# Side chains at a minibinder's interface with HigA

The target is killer suppression protein HigA: MLVKYENKKIEDICFDKRKMVQKLGQRQSKKLTQRLNEIKASDNLAILSMLPAPRCHQLKGKRDNQFAVDLVHPFRLIFEPYHDPMPLKSDGGFDLSKITTILIIEVVDYHD

The starting binder is a 63-residue minibinder: QIRRPAGMTAEEFLFELLREFREATAGKPAGEESDEEDQRTFLRIIALYRRLLREERAARARQ

The predicted pose of the binder on its target:
């Protein structure tokens, strides 16, 4: 998939290894790099979702336009589909096989 | 060694392999070593798929 970044701060964290390690520590940085490689290797979000360990899933409630993949617990990488028009199924849910570009939003300490 | 069945497209074979991979990893506890091992398998499946796509495109261009 093509990867976009919501702002300069998250873009710099994802591209600058020194800033990434400073912000996240070495374990989270290694995992983030792994997740970004998996995302870039996946042609669409349906393919990425077949990899079990990231536990790629749609968020609920106010953030239900966004998805998460796991880093090192309890951290997650948050992203959203980046399309106009948005690829939707007839039931209004996302058509994951047509999501080929995503926007990286943030890395969060995420508790359910 | 995984071989593509005759008459199956590269895309159909990709999803067949991904489904088998997901089923084979179902119920395994999440750990760093299994996560990294699963990534290697996933990337190998993707690399095979892309090779098969190139071969399909080359075959069509010769028609």
């Amino acid at each position: 998939m093509l990867v976009k970044y919501e702002n300069k701060k998250i873009e710099d964290i994802c591209f600058d290894k020194r800033k990434m390690v400073q912000k996240l520590g070495q374990r989270q940085s290694k995992k983030l790099t792994q997740r970004l490689n998996e995302i870039k290797a996946s042609d669409n979000l349906a393919i990425l979702s077949m990899l079990p360990a990231p536990r790629c899933h749609q968020l609920k409630g106010k953030r239900d336009n966004q998805f998460a993949v796991d880093l090192v617990h309890p951290f997650r990488l948050i992203f959203e589909p980046y399309h106009d028009p948005m690829p939707l199924k007839s039931d209004g849910g996302f058509d994951l096989s047509k999501i080929t570009t995503i926007l990286i939003i943030e890395v969060v300490d995420y508790h359910d | 060694q995984i071989r593509r069945p005759a008459g199956m497209t590269a895309e159909e074979f990709l999803f067949e392999l991904l489904r088998e991979f997901r089923e084979a990893t179902a119920g395994k506890p999440a750990g760093e070593e299994s996560d990294e091992e699963d990534q290697r398998t996933f990337l190998r499946i993707i690399a095979l798929y892309r090779r098969l796509l190139r071969e399909e495109r080359a075959a069509r261009a010769r028609q």

The site on HigA is largely helical. Target Ile47, Met50, Leu51 and Pro52 form a nonpolar patch, met by the binder's first helix and by Phe42 of its second. That second helix also runs past target Arg27, Lys30, Lys31 and Arg35, the polar Gln34 and Glu38, and an edge formed by Ala41 and Asp43.

All structures and binding effects here come from computation rather than experiment. Each candidate makes substitutions in the running best, initially the starting binder.

## The nonpolar patch

Binder Phe15 rests against target Ile47, and binder Leu43 grazes target Ala41. Is F15I+L43S worth making?

Probably not, as binding is predicted to fall sharply. Ile15 hardly reaches Ile47, Ser43 has no stable contact, and binder Gln39 loses its hydrogen bond to the backbone of target Gln34. Reduced nonpolar packing may be the cause, through either substitution.

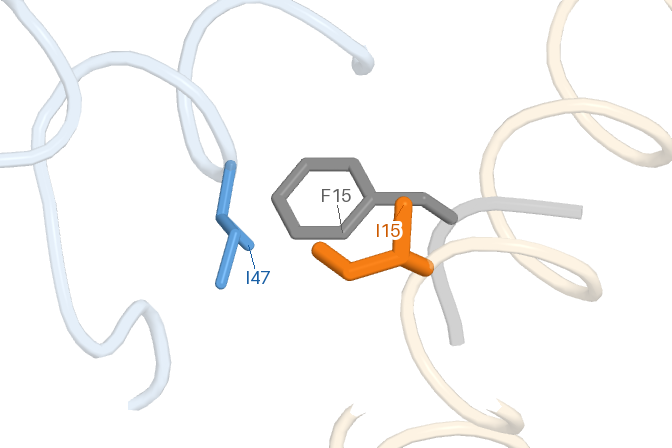
F15I beside target Ile47, with the old side chain in gray, the new one in orange and the target in blue. Here and below, any dashes link polar atoms that lie close in one sampled model; the discussion ignores those that don't recur across predictions.

Binder Phe21 lies against target Leu51 and Pro52. How does F21L compare with the running best in affinity?

It is predicted to do far better and becomes the running best. Leu21 only brushes Leu51, but binder Phe15 now reaches target Met50, while binder Arg22 and Thr25 meet Pro52. The smaller side chain may let the surrounding helix settle onto the patch.

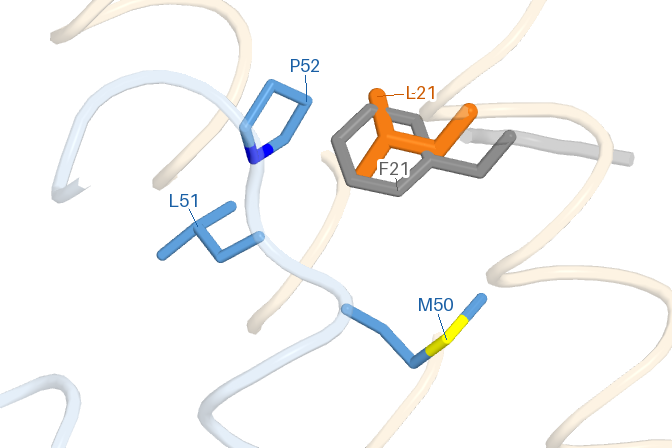
F21L with target Met50, Leu51 and Pro52.

## The edge at target Ala41 and Asp43

Binder Tyr49 makes glancing contact with target Asp43. What impact does Y49H have on binding strength?

Predicted strength is essentially unaffected, and Tyr49 stays. His49 touches Asp43 just as lightly, suggesting that neither ring contributes much.

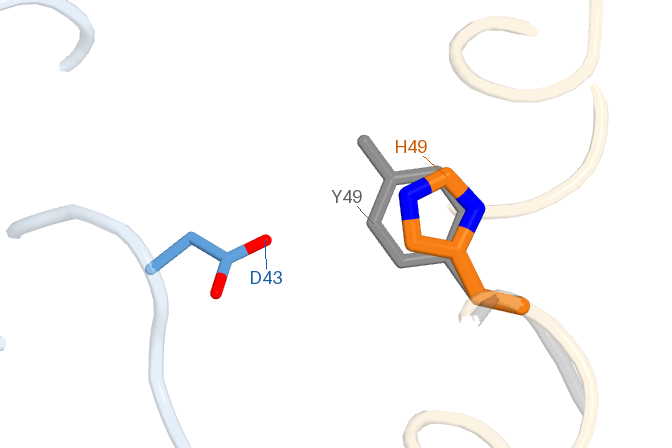
Y49H beside target Asp43.

Binder Ile46 skims target Ala41 and Ile47, as binder Tyr49 does target Asp43. Where does I46W+Y49K land relative to the running best?

Far below it in predicted binding. Trp46 presses on Ala41, while Lys49 hydrogen-bonds to the Ala41 backbone and forms a salt bridge with Asp43. Binder Arg50 loses those same two interactions, so the lysine seems merely to displace it. Binder Glu11 gains a hydrogen bond to target Asn44, but binder Thr25 leaves target Pro52, perhaps because the bulky tryptophan shifts the binder.

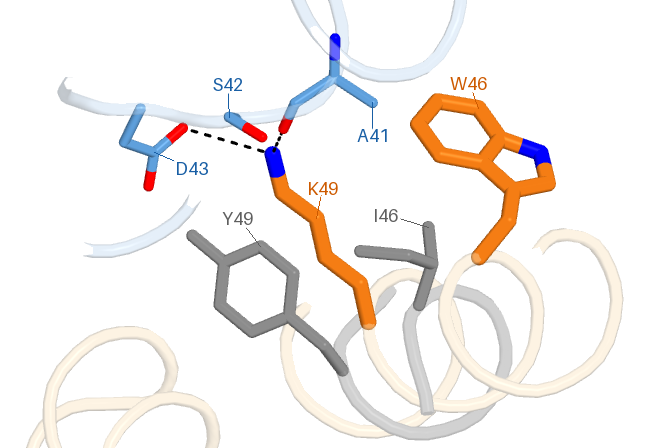
I46W+Y49K with target Ala41, Ser42 and Asp43, the old binder superimposed on the new pose.

## Target Pro52 and the basic cluster

Binder Arg4, in a loop, has no lasting target contact, while binder Thr25 sits against target Pro52. Will R4V+T25S bind worse?

No, it is predicted to bind better, and both substitutions join F21L in the running best. Val4 likewise has no lasting contact, and Ser25 still meets Pro52. The contacts do not explain the gain or show which substitution supplies it.

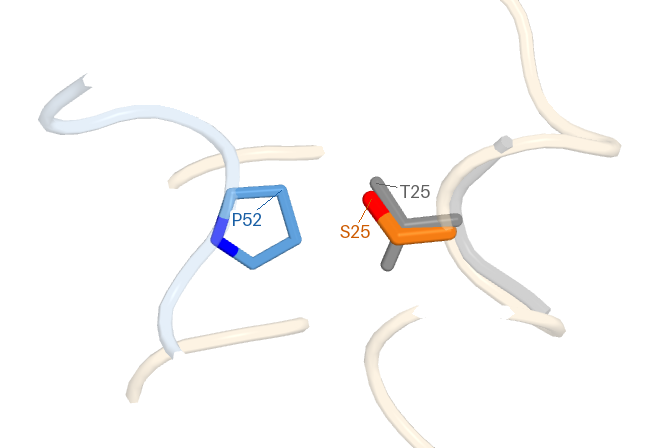
T25S beside target Pro52.

Binder Asp35 forms salt bridges with target Lys31 and Arg35. It also hydrogen-bonds to the target's Gln34, rests on its Ala53 and lies near its like-charged Glu38. Does D35R do anything to binding?

Yes, it is predicted to weaken it greatly. The candidate cannot be placed reliably on the target, so its contacts are unknown. A positive charge facing two basic side chains probably replaces attraction with repulsion.

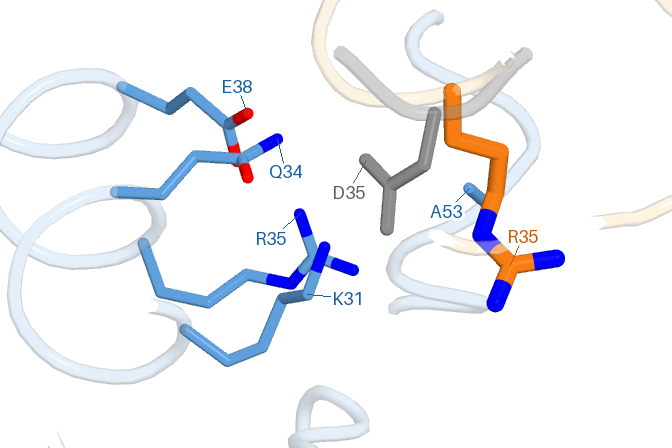
D35R overlaid on the earlier design's pose, with target Lys31, Gln34, Arg35, Glu38 and Ala53.

Binder Glu32 forms a salt bridge with target Arg27, and binder Asp38 grazes target Leu51 and Pro52. Would E32Y+D38L be worthwhile?

Probably not, since a large loss of binding is predicted. Tyr32 finds no steady partner, and Leu38 only brushes target Ala53. Removing two acids near a basic surface, and a salt bridge with them, is a plausible cause, though their shares cannot be separated.

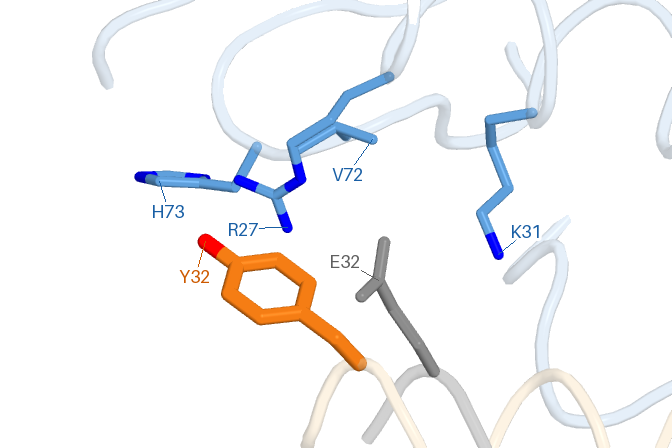
E32Y with target Arg27, Lys31, Val72 and His73.

Binder Arg22 lies along target Met50, while binder Asp38 is at the fringe of target Leu51 and Pro52. How does R22K+D38I measure up to the running best?

Its predicted affinity falls short. Lys22 scarcely reaches Met50, and Ile38 settles on Pro52 as binder Ser25 loses that contact. The new packing may not repay what is given up, and either substitution could be responsible.

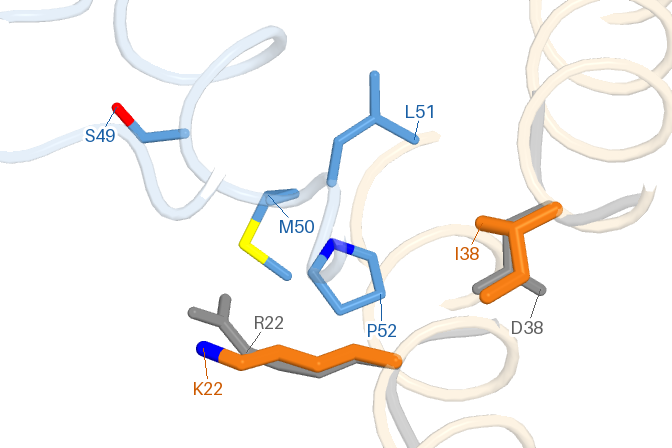
R22K+D38I with target Ser49, Met50, Leu51 and Pro52.

## The polar face and the neighbouring loop

Binder Gln39 leans on target Gln34 and Glu38 and hydrogen-bonds to the Gln34 backbone. What is the effect of Q39L on binding strength?

Computed strength decreases. Leu39 keeps the packing, but its side chain cannot hydrogen-bond. Although binder Asp35 gains a backbone hydrogen bond to Gln34, this polar surface seems to prefer a polar partner at position 39.

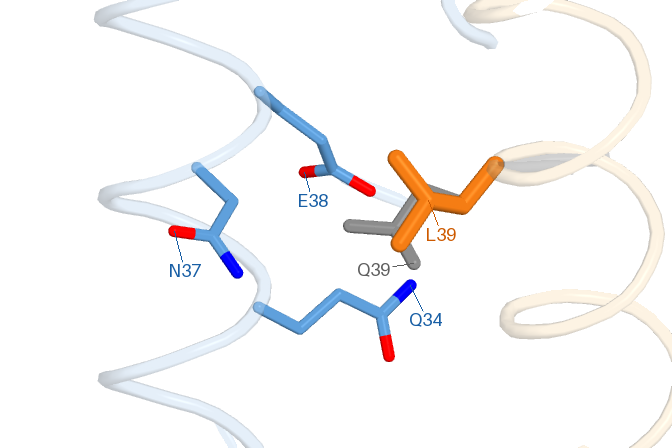
Q39L with target Gln34, Asn37 and Glu38.

Binder Ser25, on the first helix, touches Pro52 in the target's loop. Where does S25V stand against the running best?

Below it in predicted binding. Val25 also contacts Pro52, so the contacts alone give no reason. Valine is branched like the earlier threonine and lacks a hydroxyl, so a small, unbranched polar residue may fit more easily.

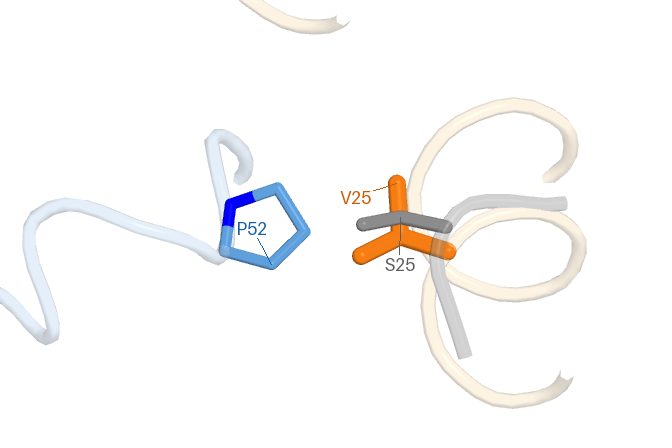
S25V beside target Pro52.

Binder Asp35 engages target Lys31, Gln34, Arg35 and Ala53, while binder Ile46 lightly touches target Ala41 and Ile47. Is D35E+I46H going to bind worse?

Yes, much worse, by prediction. Glu35 keeps both salt bridges and the Ala53 contact but loses the hydrogen bond to Gln34. His46 lies against target Asp43 and Ile47 and hydrogen-bonds to the Asp43 backbone. Either the longer acid or the ring could disturb the seating of the second helix.

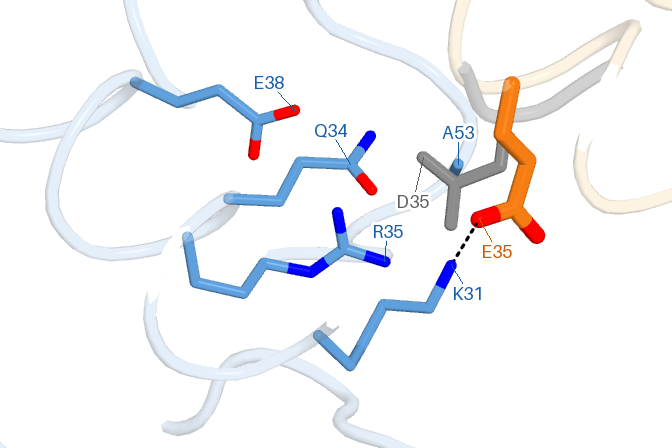
D35E with target Lys31, Gln34, Arg35, Glu38 and Ala53.

Binder Glu32 and Glu36 form salt bridges with target Arg27 and Lys30, respectively. Does E32D+E36A change binding at all?

Not really. It is predicted to be neutral and is not carried forward. Asp32 pairs with both Arg27 and target Lys31, while Ala36 gives up Lys30 and just grazes target Gln34. Binder Asp35 adds a backbone hydrogen bond to Gln34, so gains and losses may cancel.

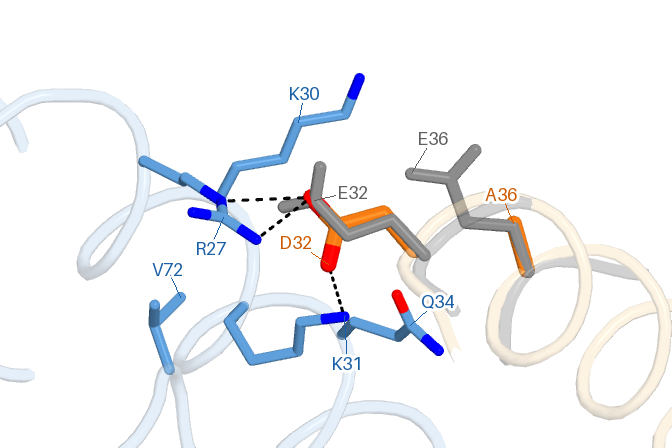
E32D+E36A with target Arg27, Lys30, Lys31, Gln34 and Val72.

## The face of the binder's first helix

Binder Phe15 covers target Ala46, Ile47 and Met50, and binder Leu18 shares the latter two. Is F15Q+L18Y worth trying?

Probably not, for binding is expected to drop steeply. Tyr18 keeps the leucine's partners, but Gln15 retains only a faint touch on Met50. Binder Leu14 also leaves Ile47, though binder Ile46 gains packing on target Ala41. Poorer nonpolar coverage is a likely cause, with neither substitution tested alone.

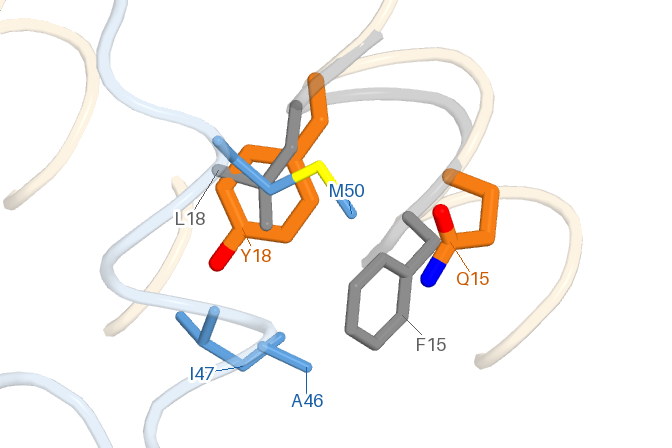
F15Q+L18Y with target Ala46, Ile47 and Met50.

Binder Leu21 makes only slight contact with target Leu51. How does L21W compare with the running best?

It falls far short in predicted affinity. Trp21 lies against Leu51 and target Pro52, but binder Leu18 loses target Ile47 and binder Ser25 loses Pro52. As with the original phenylalanine, a large ring seems to make its own contacts at its neighbours' expense.

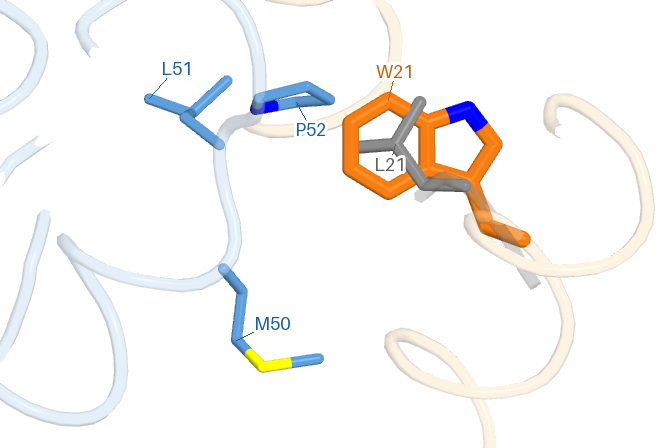
L21W with target Met50, Leu51 and Pro52.

## Along the binder's second helix

Binder Arg50 hydrogen-bonds to the backbone of target Ala41 and forms a salt bridge with target Asp43. What does R50K do to binding strength?

Modelled strength is about unchanged, and Arg50 stays. Lys50 only brushes those two residues, and binder Leu18 loses its packing on target Ile47. The contacts do not explain this tolerance, though polar bonds exposed to water often add little.

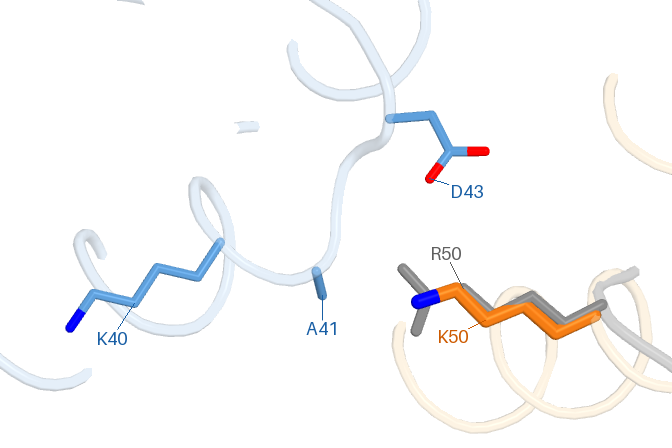
R50K with target Lys40, Ala41 and Asp43.

Binder Ile46 is just within reach of target Ala41 and Ile47. Where does I46Y land relative to the running best?

Far below it in computed binding. Tyr46 presses on target Asp43 and Ile47 and hydrogen-bonds to both the backbone and side chain of Asp43. However, binder Leu14 loses Ile47, and binder Phe15 loses target Ala46. The ring may wedge the first helix away, and crowding would also fit the candidates containing Trp46 and His46.

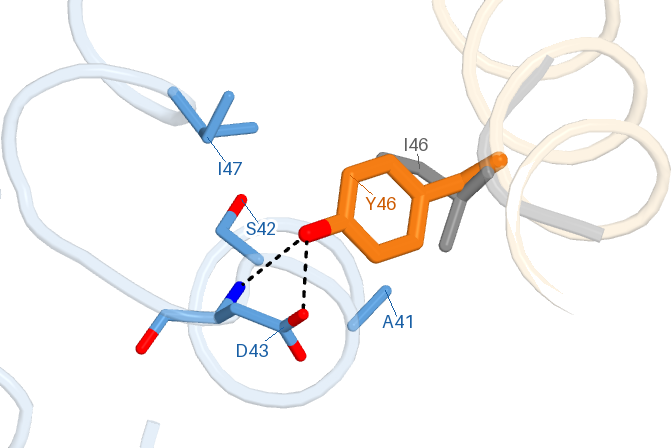
I46Y with target Ala41, Ser42, Asp43 and Ile47.

Binder Gln39 contacts target Gln34 and Glu38, with a hydrogen bond to the Gln34 backbone. Will Q39S bind worse?

No, about equal binding is predicted, and Gln39 is retained. Ser39 still meets Gln34 and now hydrogen-bonds to Glu38. Binder Asp35 and Ile46 gain packing on target Lys31 and Ala41, respectively, while binder Leu18 loses target Ile47. Set beside Q39L, this suggests that polarity matters more here than length.

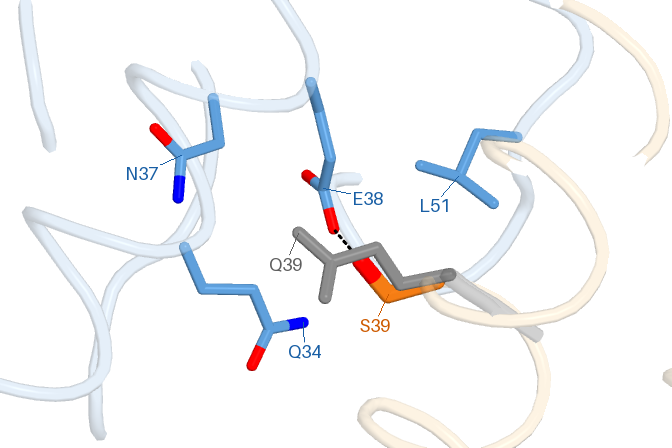
Q39S with target Gln34, Asn37, Glu38 and Leu51.

Binder Phe15 spans target Ala46, Ile47 and Met50, and binder Asp35 engages target Lys31, Gln34, Arg35 and Ala53. Does F15M+D35E have any effect on binding?

Yes, it greatly weakens predicted binding. Met15 holds only Met50, while Glu35 keeps the salt bridges and Ala53 but again lacks the Gln34 hydrogen bond. Either loss could matter, and the pairing leaves their shares unresolved.

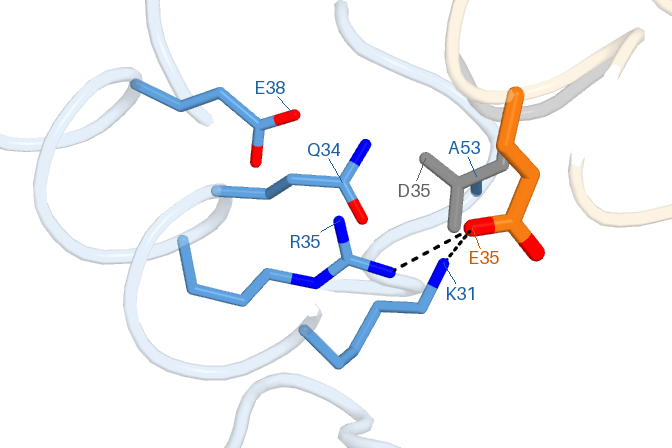
D35E among target Lys31, Gln34, Arg35, Glu38 and Ala53.

## The whole interface

The best design overall carries R4V+F21L+T25S, has a confidently modelled interface and is predicted to bind far better than the starting binder: QIRVPAGMTAEEFLFELLRELREASAGKPAGEESDEEDQRTFLRIIALYRRLLREERAARARQ

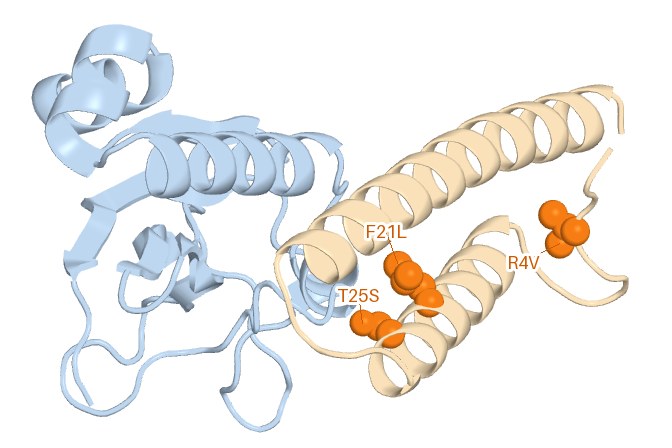
The final complex, with the target in pale blue, the binder in pale orange and side chains that differ from the start as orange spheres.

The predictions favor broad coverage of the target's nonpolar patch by binder Leu14, Phe15, Leu18 and Phe42, with Arg22 against target Met50 and a small serine at binder position 25 against target Pro52. Every candidate replacing Phe15 fares much worse, although each carries a second substitution.

Opposite target Lys31 and Arg35, they favor an acid at binder position 35, probably aspartate, which also bonds to target Gln34. Binder position 32 appears to suit either acid, and position 39 a side chain that can hydrogen-bond. The binder's periphery looks more forgiving, accepting His49, Lys50 or, alongside Asp32, Ala36.

The predictions argue against a positive charge at binder position 35 and, less certainly, a nonpolar residue at 38. At binder positions 21 and 46 they favor leucine and isoleucine, respectively, over aromatic rings, whose added local contacts come with lost packing elsewhere.